Interviewer: A glutamate in a patch rich in phenylalanines and basic residues marks this site on holo-[acyl-carrier-protein] synthase from Thiotrichales.

The target sequence is: MIIGIGIDIADQTRIRHGITKFSTRFLQRIFTPEEIASCQKYRDPTEHYAGKFAVKEALMKAIGAGLRQHVTFRDIEVLNAESGAPYITLYGIAKQIAEQRGVTHSHVSLSHSANIATAVVVLERLT

The starting minibinder, 84 residues long, is: MDTIDIDALTDEQIIQFAKLLYMFMGRLGVPDDEVFVRVKRELKKALDAGDVEKMRELLKFSQKNDDDLQDLFFLALMRWEQEQ

Structure prediction before any mutation:
């Protein structure tokens, strides 16, 4: 049973510009140490930061996190399997909401084309 | 395109933008900066009271002051532009 679906489209040019300007401290407020380490392995870390940001936003939409929710960016960790496929690990309030809604599986697809990053998140309840 | 003329926005646009900024401030969790904490608190009060003129003041302040607020303002602006 599908619990939620979220999509986010991010302009990589604007995110790239913002990430170039962002302090290390500000990036640490958005991304986990593992996410930062993962991005820094690539020739263009900014592209990967933009992708992870889009996934976090898509997850927040899928779980129904609005203005009154206390879900943080760091509650949603986006890493890559050995295959290169992105996957999500939830912590804190995001994890609690997902458990309360009976979410058992999350699926994420991330694509980059030209200057656009597109992320789709599907949350499922499987028994 | 890192800034916007806050005085040119309608009251509805100000409310929409203030909500986005407050949402992103909440997504950073516990703030480290005393200025950030005060702006977040005042923005919530303004949103709860429907005080649009206070929202304008806080948006102008956030766009021009404190590096973390400016970065966060940019994220909110980027999202707001997508939703227009």
């Amino acid at each position: 049973m599908i619990i939620g679906i979220g999509i986010d489209i991010a302009d990589q040019t604007r995110i790239r510009h913002g990430i170039t300007k962002f302090s290390t401290r500000f990036l640490q407020r958005i991304f986990t140490p593992e996410e930062i380490a993962s991005c820094q392995k690539y020739r263009d870390p900014t592209e990967h930061y933009a992708g992870k940001f889009a996934v976090k936003e898509a997850l927040m939409k899928a779980i129904g996190a609005g203005l009154r929710q206390h879900v943080t960016f760091r509650d949603i960790e986006v890493l890559n399997a050995e295959s290169g496929a992105p996957y999500i690990t939830l912590y804190g309030i995001a994890k609690q909401i997902a458990e309360q809604r009976g979410v058992t599986h999350s699926h994420v697809s991330l694509s980059h084309s030209a200057n656009i990053a597109t992320a789709v998140v599907v949350l499922e309840r499987l028994t | 395109m890192d800034t916007i003329d806050i005085d040119a926005l309608t009251d509805e646009q100000i409310i929409q933008f203030a909500k986005l900024l407050y949402m992103f401030m909440g997504r950073l969790g516990v703030p480290d900066d005393e200025v950030f904490v005060r702006v977040k608190r005042e923005l919530k009060k303004a949103l709860d009271a429907g005080d649009v003129e206070k929202m304008r003041e806080l948006l102008k302040f956030s766009q021009k002051n404190d590096d973390d607020l400016q970065d966060l303002f940019f994220l909110a602006l980027m999202r707001w532009e997508q939703e227009q």

How are its mutants judged?

Designer: Each is compared with the template, meaning the best design so far. All structures and effects come from computation, not from experiment.

Interviewer: What happens with D68Y and R79E together?

Designer: A large predicted loss. In the template's helix 4, D68 forms salt bridges with target R25 and R29, and R79 with target D8 and E57. The mutant gives up both charge matches and cannot be placed reliably. This pair alone cannot apportion the blame.

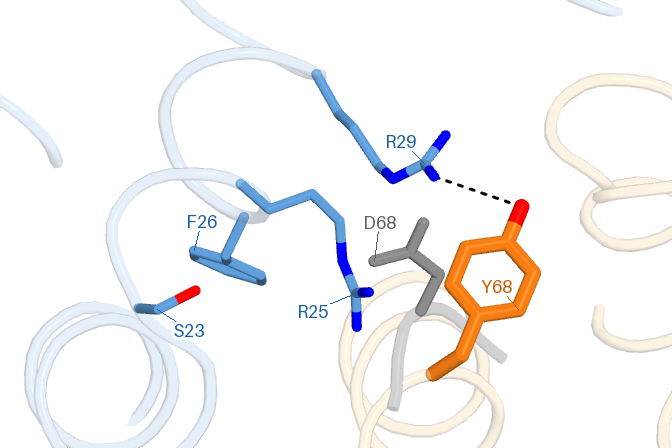
D68Y near target S23, R25, F26 and R29, with the old side chain gray, the new one orange and target residues blue. Dashes in these pictures mark polar contacts in a single prediction; a bond that most other predictions lack is treated as absent in the text.

Interviewer: And R27M, in helix 1?

Designer: Another large predicted loss, with no dependable binding mode. Binder R27 pairs with target E57, lies against M60 and F73, and shares a backbone hydrogen bond with F73. Methionine could offer packing and the same backbone, so the missing charge is the likely cause.

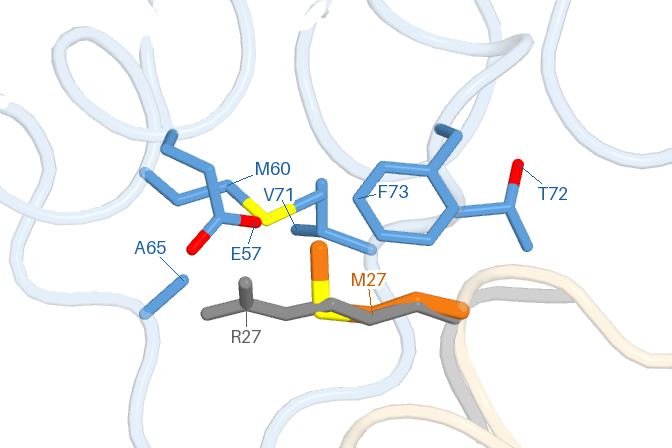
R27M overlaid on the template's pose, near target E57, M60 and F73.

Interviewer: What about P31Y with Q82Y?

Designer: The prediction is essentially unchanged. Binder Y31 rests on target R29, which proline only grazes, while Y82 trades a hydrogen bond to the backbone of target I9 for packing on I9 and A10. Binder D68 also loses its bridge to target R29, so the exchanges may cancel. The template stays.

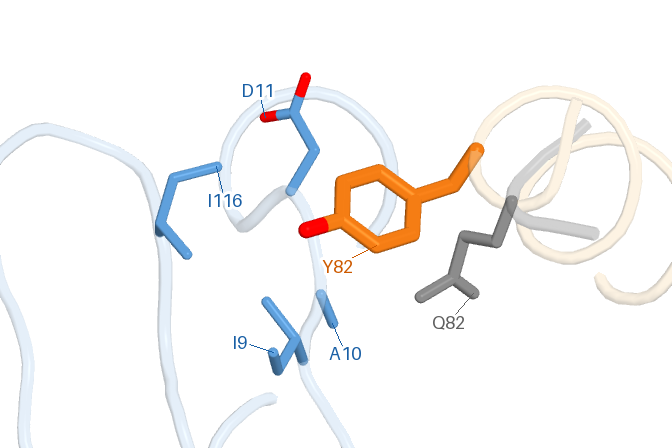
Q82Y beside target I9, A10 and D11.

Interviewer: How does D68Y fare with E81N?

Designer: It gives a predicted loss. Binder Y68 still touches target R29, and N81 target R14, but their salt bridges are gone, as is the one from binder R79 to target D8. Packing seems a poor substitute for charge pairing, though neither change is isolated.

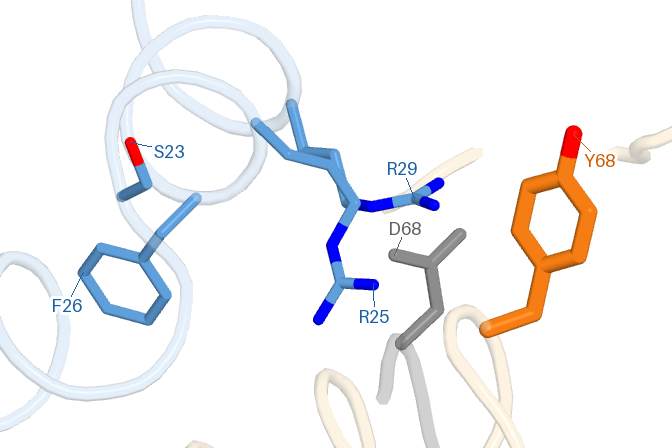
D68Y among target R25, F26 and R29.

Interviewer: And R79E alone?

Designer: The predicted loss is large, and no trustworthy complex emerges. Glutamate replaces the partner of target D8 and E57 with a charge that probably repels them. This change would suffice to explain the first mutant.

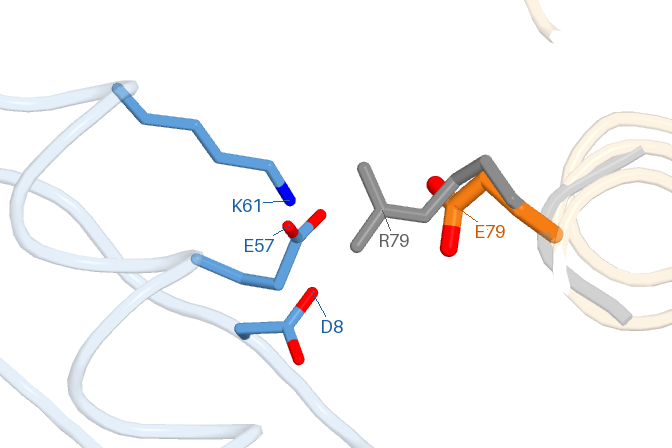
R79E overlaid on the template's pose, near target D8, E57 and K61.

Interviewer: What does D71I do?

Designer: It brings a predicted gain and becomes the template. Aspartate in helix 4 lies against target F22 and F26, and isoleucine keeps both while reaching R25. A nonpolar side chain plausibly suits those rings better than a carboxylate, which is costly to shield from water.

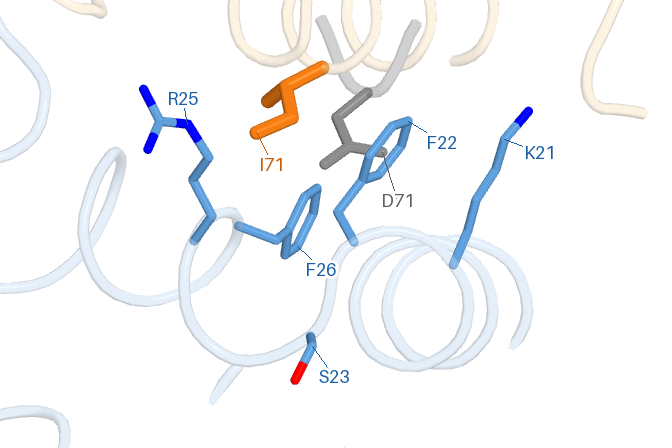
D71I beside target F22, R25 and F26.

Interviewer: What about D33N, in a loop?

Designer: A predicted gain, and it is carried forward. Neither side chain holds a steady target contact, so there is no direct explanation. Nearby, binder L28 and G29 gain backbone hydrogen bonds to target R74, and V30 meets target R29, suggesting that the loop settles differently.

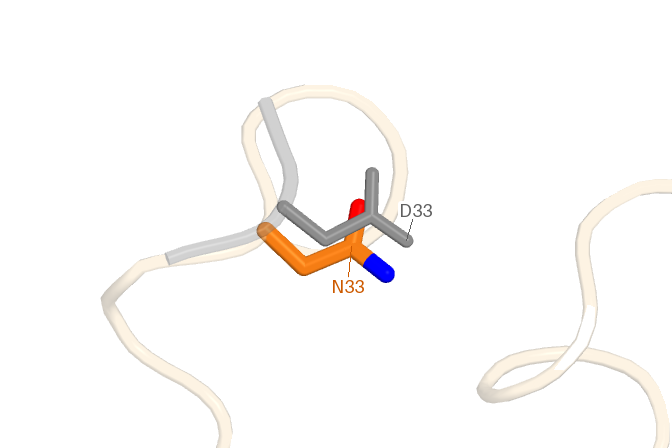
D33N, with no target residue close enough to draw.

Interviewer: And M1D?

Designer: No appreciable predicted difference, so methionine stays. Its backbone hydrogen bond to target R14 disappears and aspartate finds no lasting partner, which suggests that contact matters little.

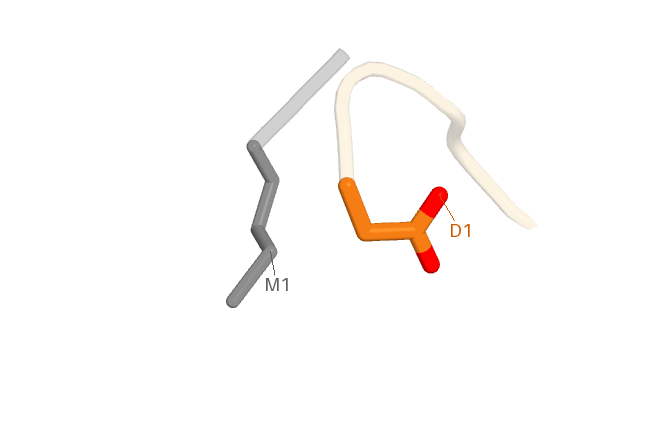
M1D with the old binder overlaid on the new pose and no target residue close enough to draw.

Interviewer: How about Y22H with R79L?

Designer: That mutant shows a large predicted loss. Binder H22 loses tyrosine's faint contact with target L67 and H70. Binder L79 meets target F53 but cannot pair with D8 or E57, and binder R27 loses its E57 bridge too. The lost charge pairs are the likelier cause, though Y22H may contribute.

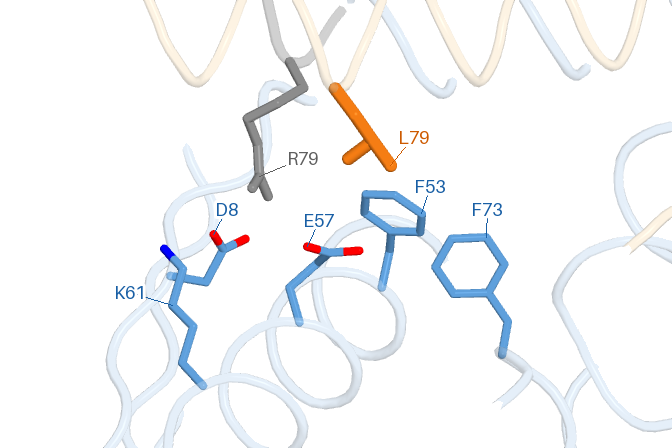
R79L near target D8, F53, E57 and K61.

Interviewer: What comes of I71M?

Designer: The prediction stays level, and isoleucine remains. Methionine keeps target F22, R25 and F26 and adds R29, but the binder's backbone bonds to target R74 vanish, perhaps offsetting the extra reach.

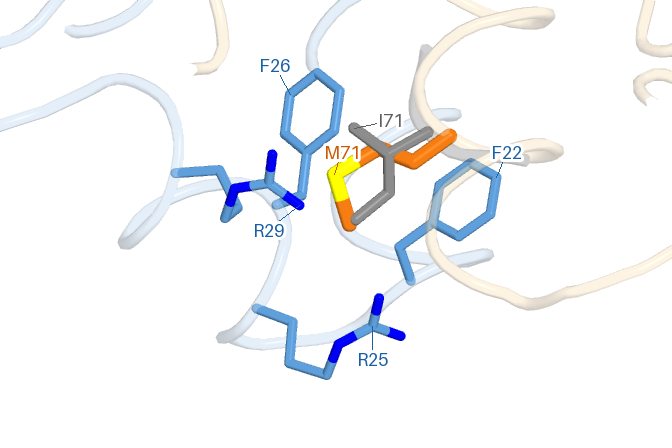
I71M beside target F22, R25, F26 and R29.

Interviewer: And F24Y with K44D?

Designer: Together they yield a predicted gain, and both enter the template. In helix 1, Y24 keeps phenylalanine's packing on target F73 and adds a hydrogen bond to E57. In helix 2, where lysine has no steady partner, D44 bridges to target R68. Binder Y22 also settles against target L67, R68 and H70. Both changes make chemical sense, but neither can be credited alone.

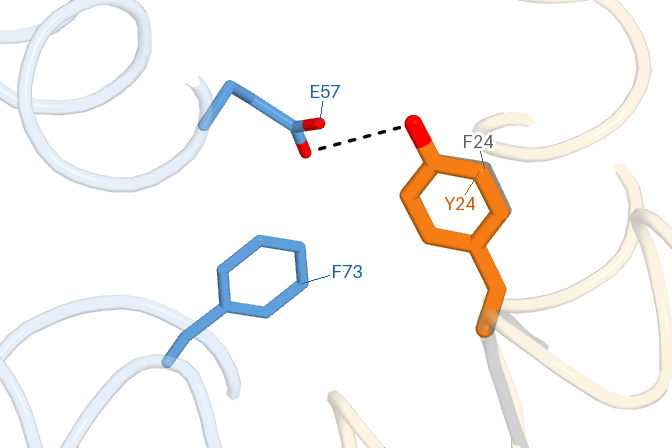
F24Y beside target E57 and F73.

Interviewer: What does I71M do on this template?

Designer: Again, neither a predicted gain nor a loss. Methionine adds target R29 to isoleucine's contacts, while binder V30 lets go of that same arginine. The change is not kept.

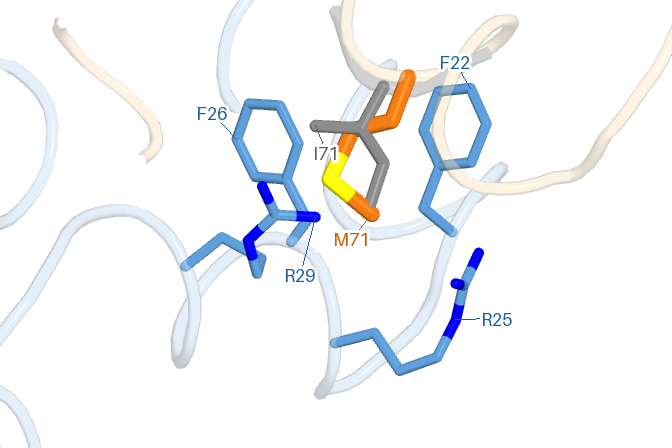
I71M near target F22, R25, F26 and R29.

Interviewer: And D68E?

Designer: It is a predicted tie, so aspartate stays. Glutamate keeps the bridge to target R29 but drops the one to R25. Retaining a negative charge here may be enough.

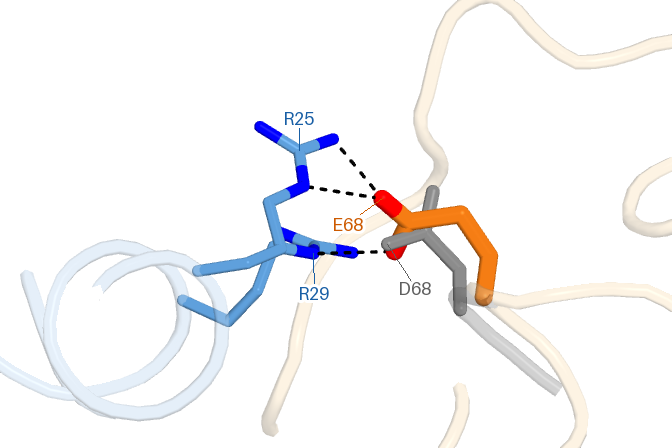
D68E beside target R25 and R29.

Interviewer: What about I71L?

Designer: The prediction hardly moves, and the template stands. Leucine contacts target F22 and R25 but no longer F26, so the position appears to tolerate several aliphatic shapes.

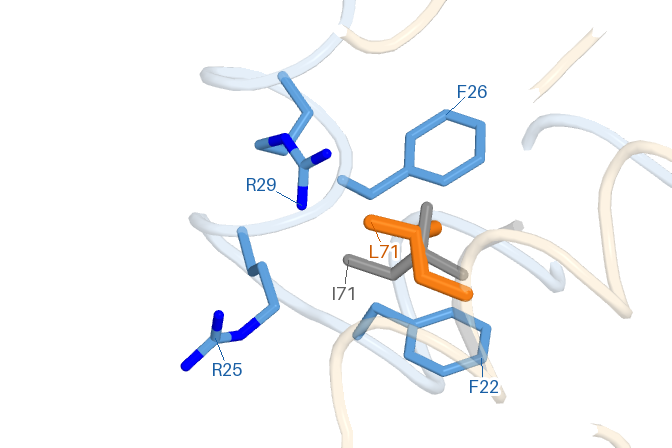
I71L near target F22, R25 and F26.

Interviewer: How do M23Y and D68Y fare together?

Designer: They produce a predicted loss. Binder M23 only brushes target L67, whereas Y23 hydrogen-bonds to E57. But Y68 swaps the bridges to target R25 and R29 for packing on R29, and binder D2 loses its bridge to target K21. Every mutant containing D68Y fares worse, which casts suspicion on it, although it never appears alone.

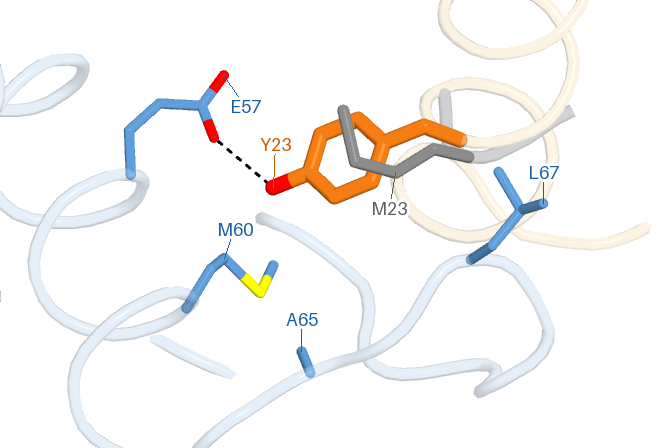
M23Y near target E57, M60 and L67.

Interviewer: And G29R, in the loop after helix 1?

Designer: A predicted loss. The new arginine pairs with target D75, but glycine's backbone hydrogen bond to target R74 is gone. Glycine may allow a turn that other residues adopt less easily.

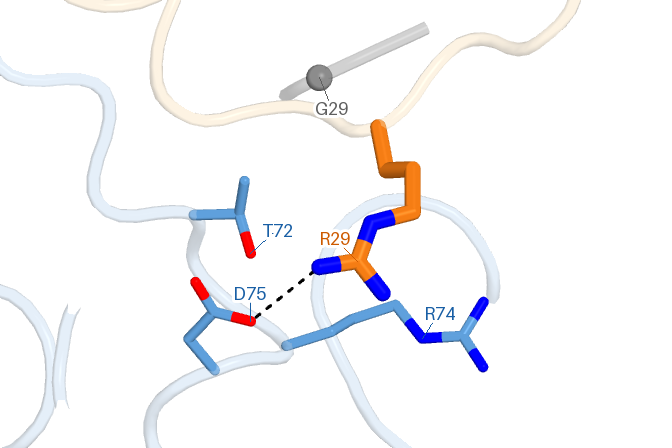
G29R beside target T72, R74 and D75.

Interviewer: What about L28Y with I71Y?

Designer: The result is a predicted loss. Binder Y28 stays on target R29 but lacks leucine's contacts with F73 and R74. Binder Y71 keeps target F22 and F26, leaves R25 and reaches R29 and I30, while binder D68 loses its bridge to target R29. Either ring may be too bulky for its place.

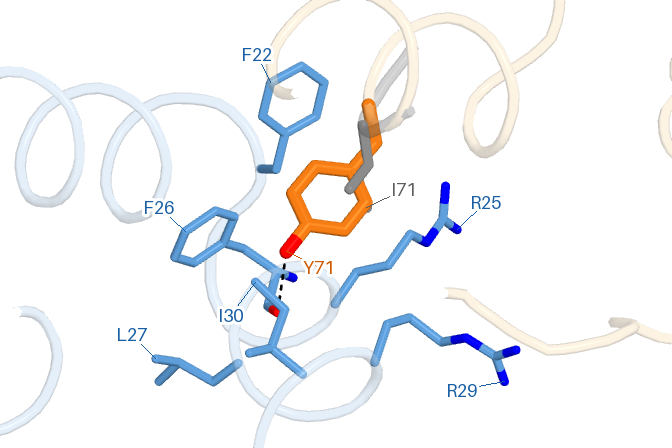
I71Y among target F22, F26, R29 and I30.

Interviewer: Which design comes out best overall?

Designer: The template carrying D71I, D33N, F24Y and K44D, a large predicted gain over the start, with a confidently modelled interface.

Its sequence is: MDTIDIDALTDEQIIQFAKLLYMYMGRLGVPDNEVFVRVKRELDKALDAGDVEKMRELLKFSQKNDDDLQILFFLALMRWEQEQ

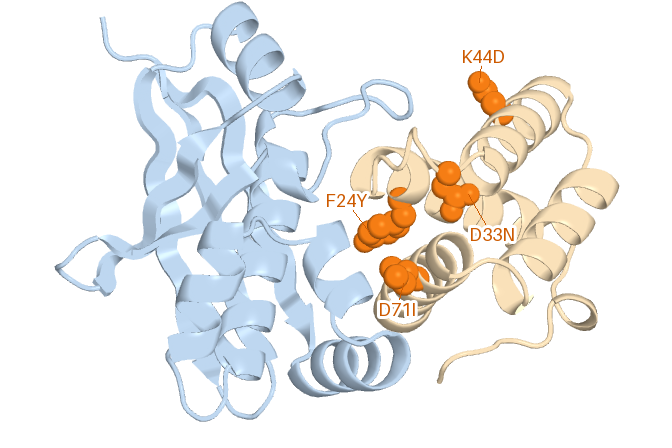
The whole final complex, with the target pale blue, the binder pale orange and side chains that differ from the start as orange spheres.

Interviewer: So what does this target want from a binder?

Designer: Above all, the predictions favor arginines at binder positions 27 and 79, both facing target E57 and the latter also D8. They favor an acid at 68 for the target's R25 and R29 patch, and an aliphatic residue at 71 beside target F22 and F26. Binder L28, F74, L75 and M78 supply further packing on the target's phenylalanines.

Tyrosine at 24 and aspartate at 44 are favored as a pair, reaching target E57 and R68, and the binder's loop does best with glycine at 29 and asparagine at 33. The predictions argue against removing or reversing either key arginine's charge and against arginine at 29. Less certainly, since these changes never come alone, they disfavor tyrosine at binder positions 28, 68 and 71.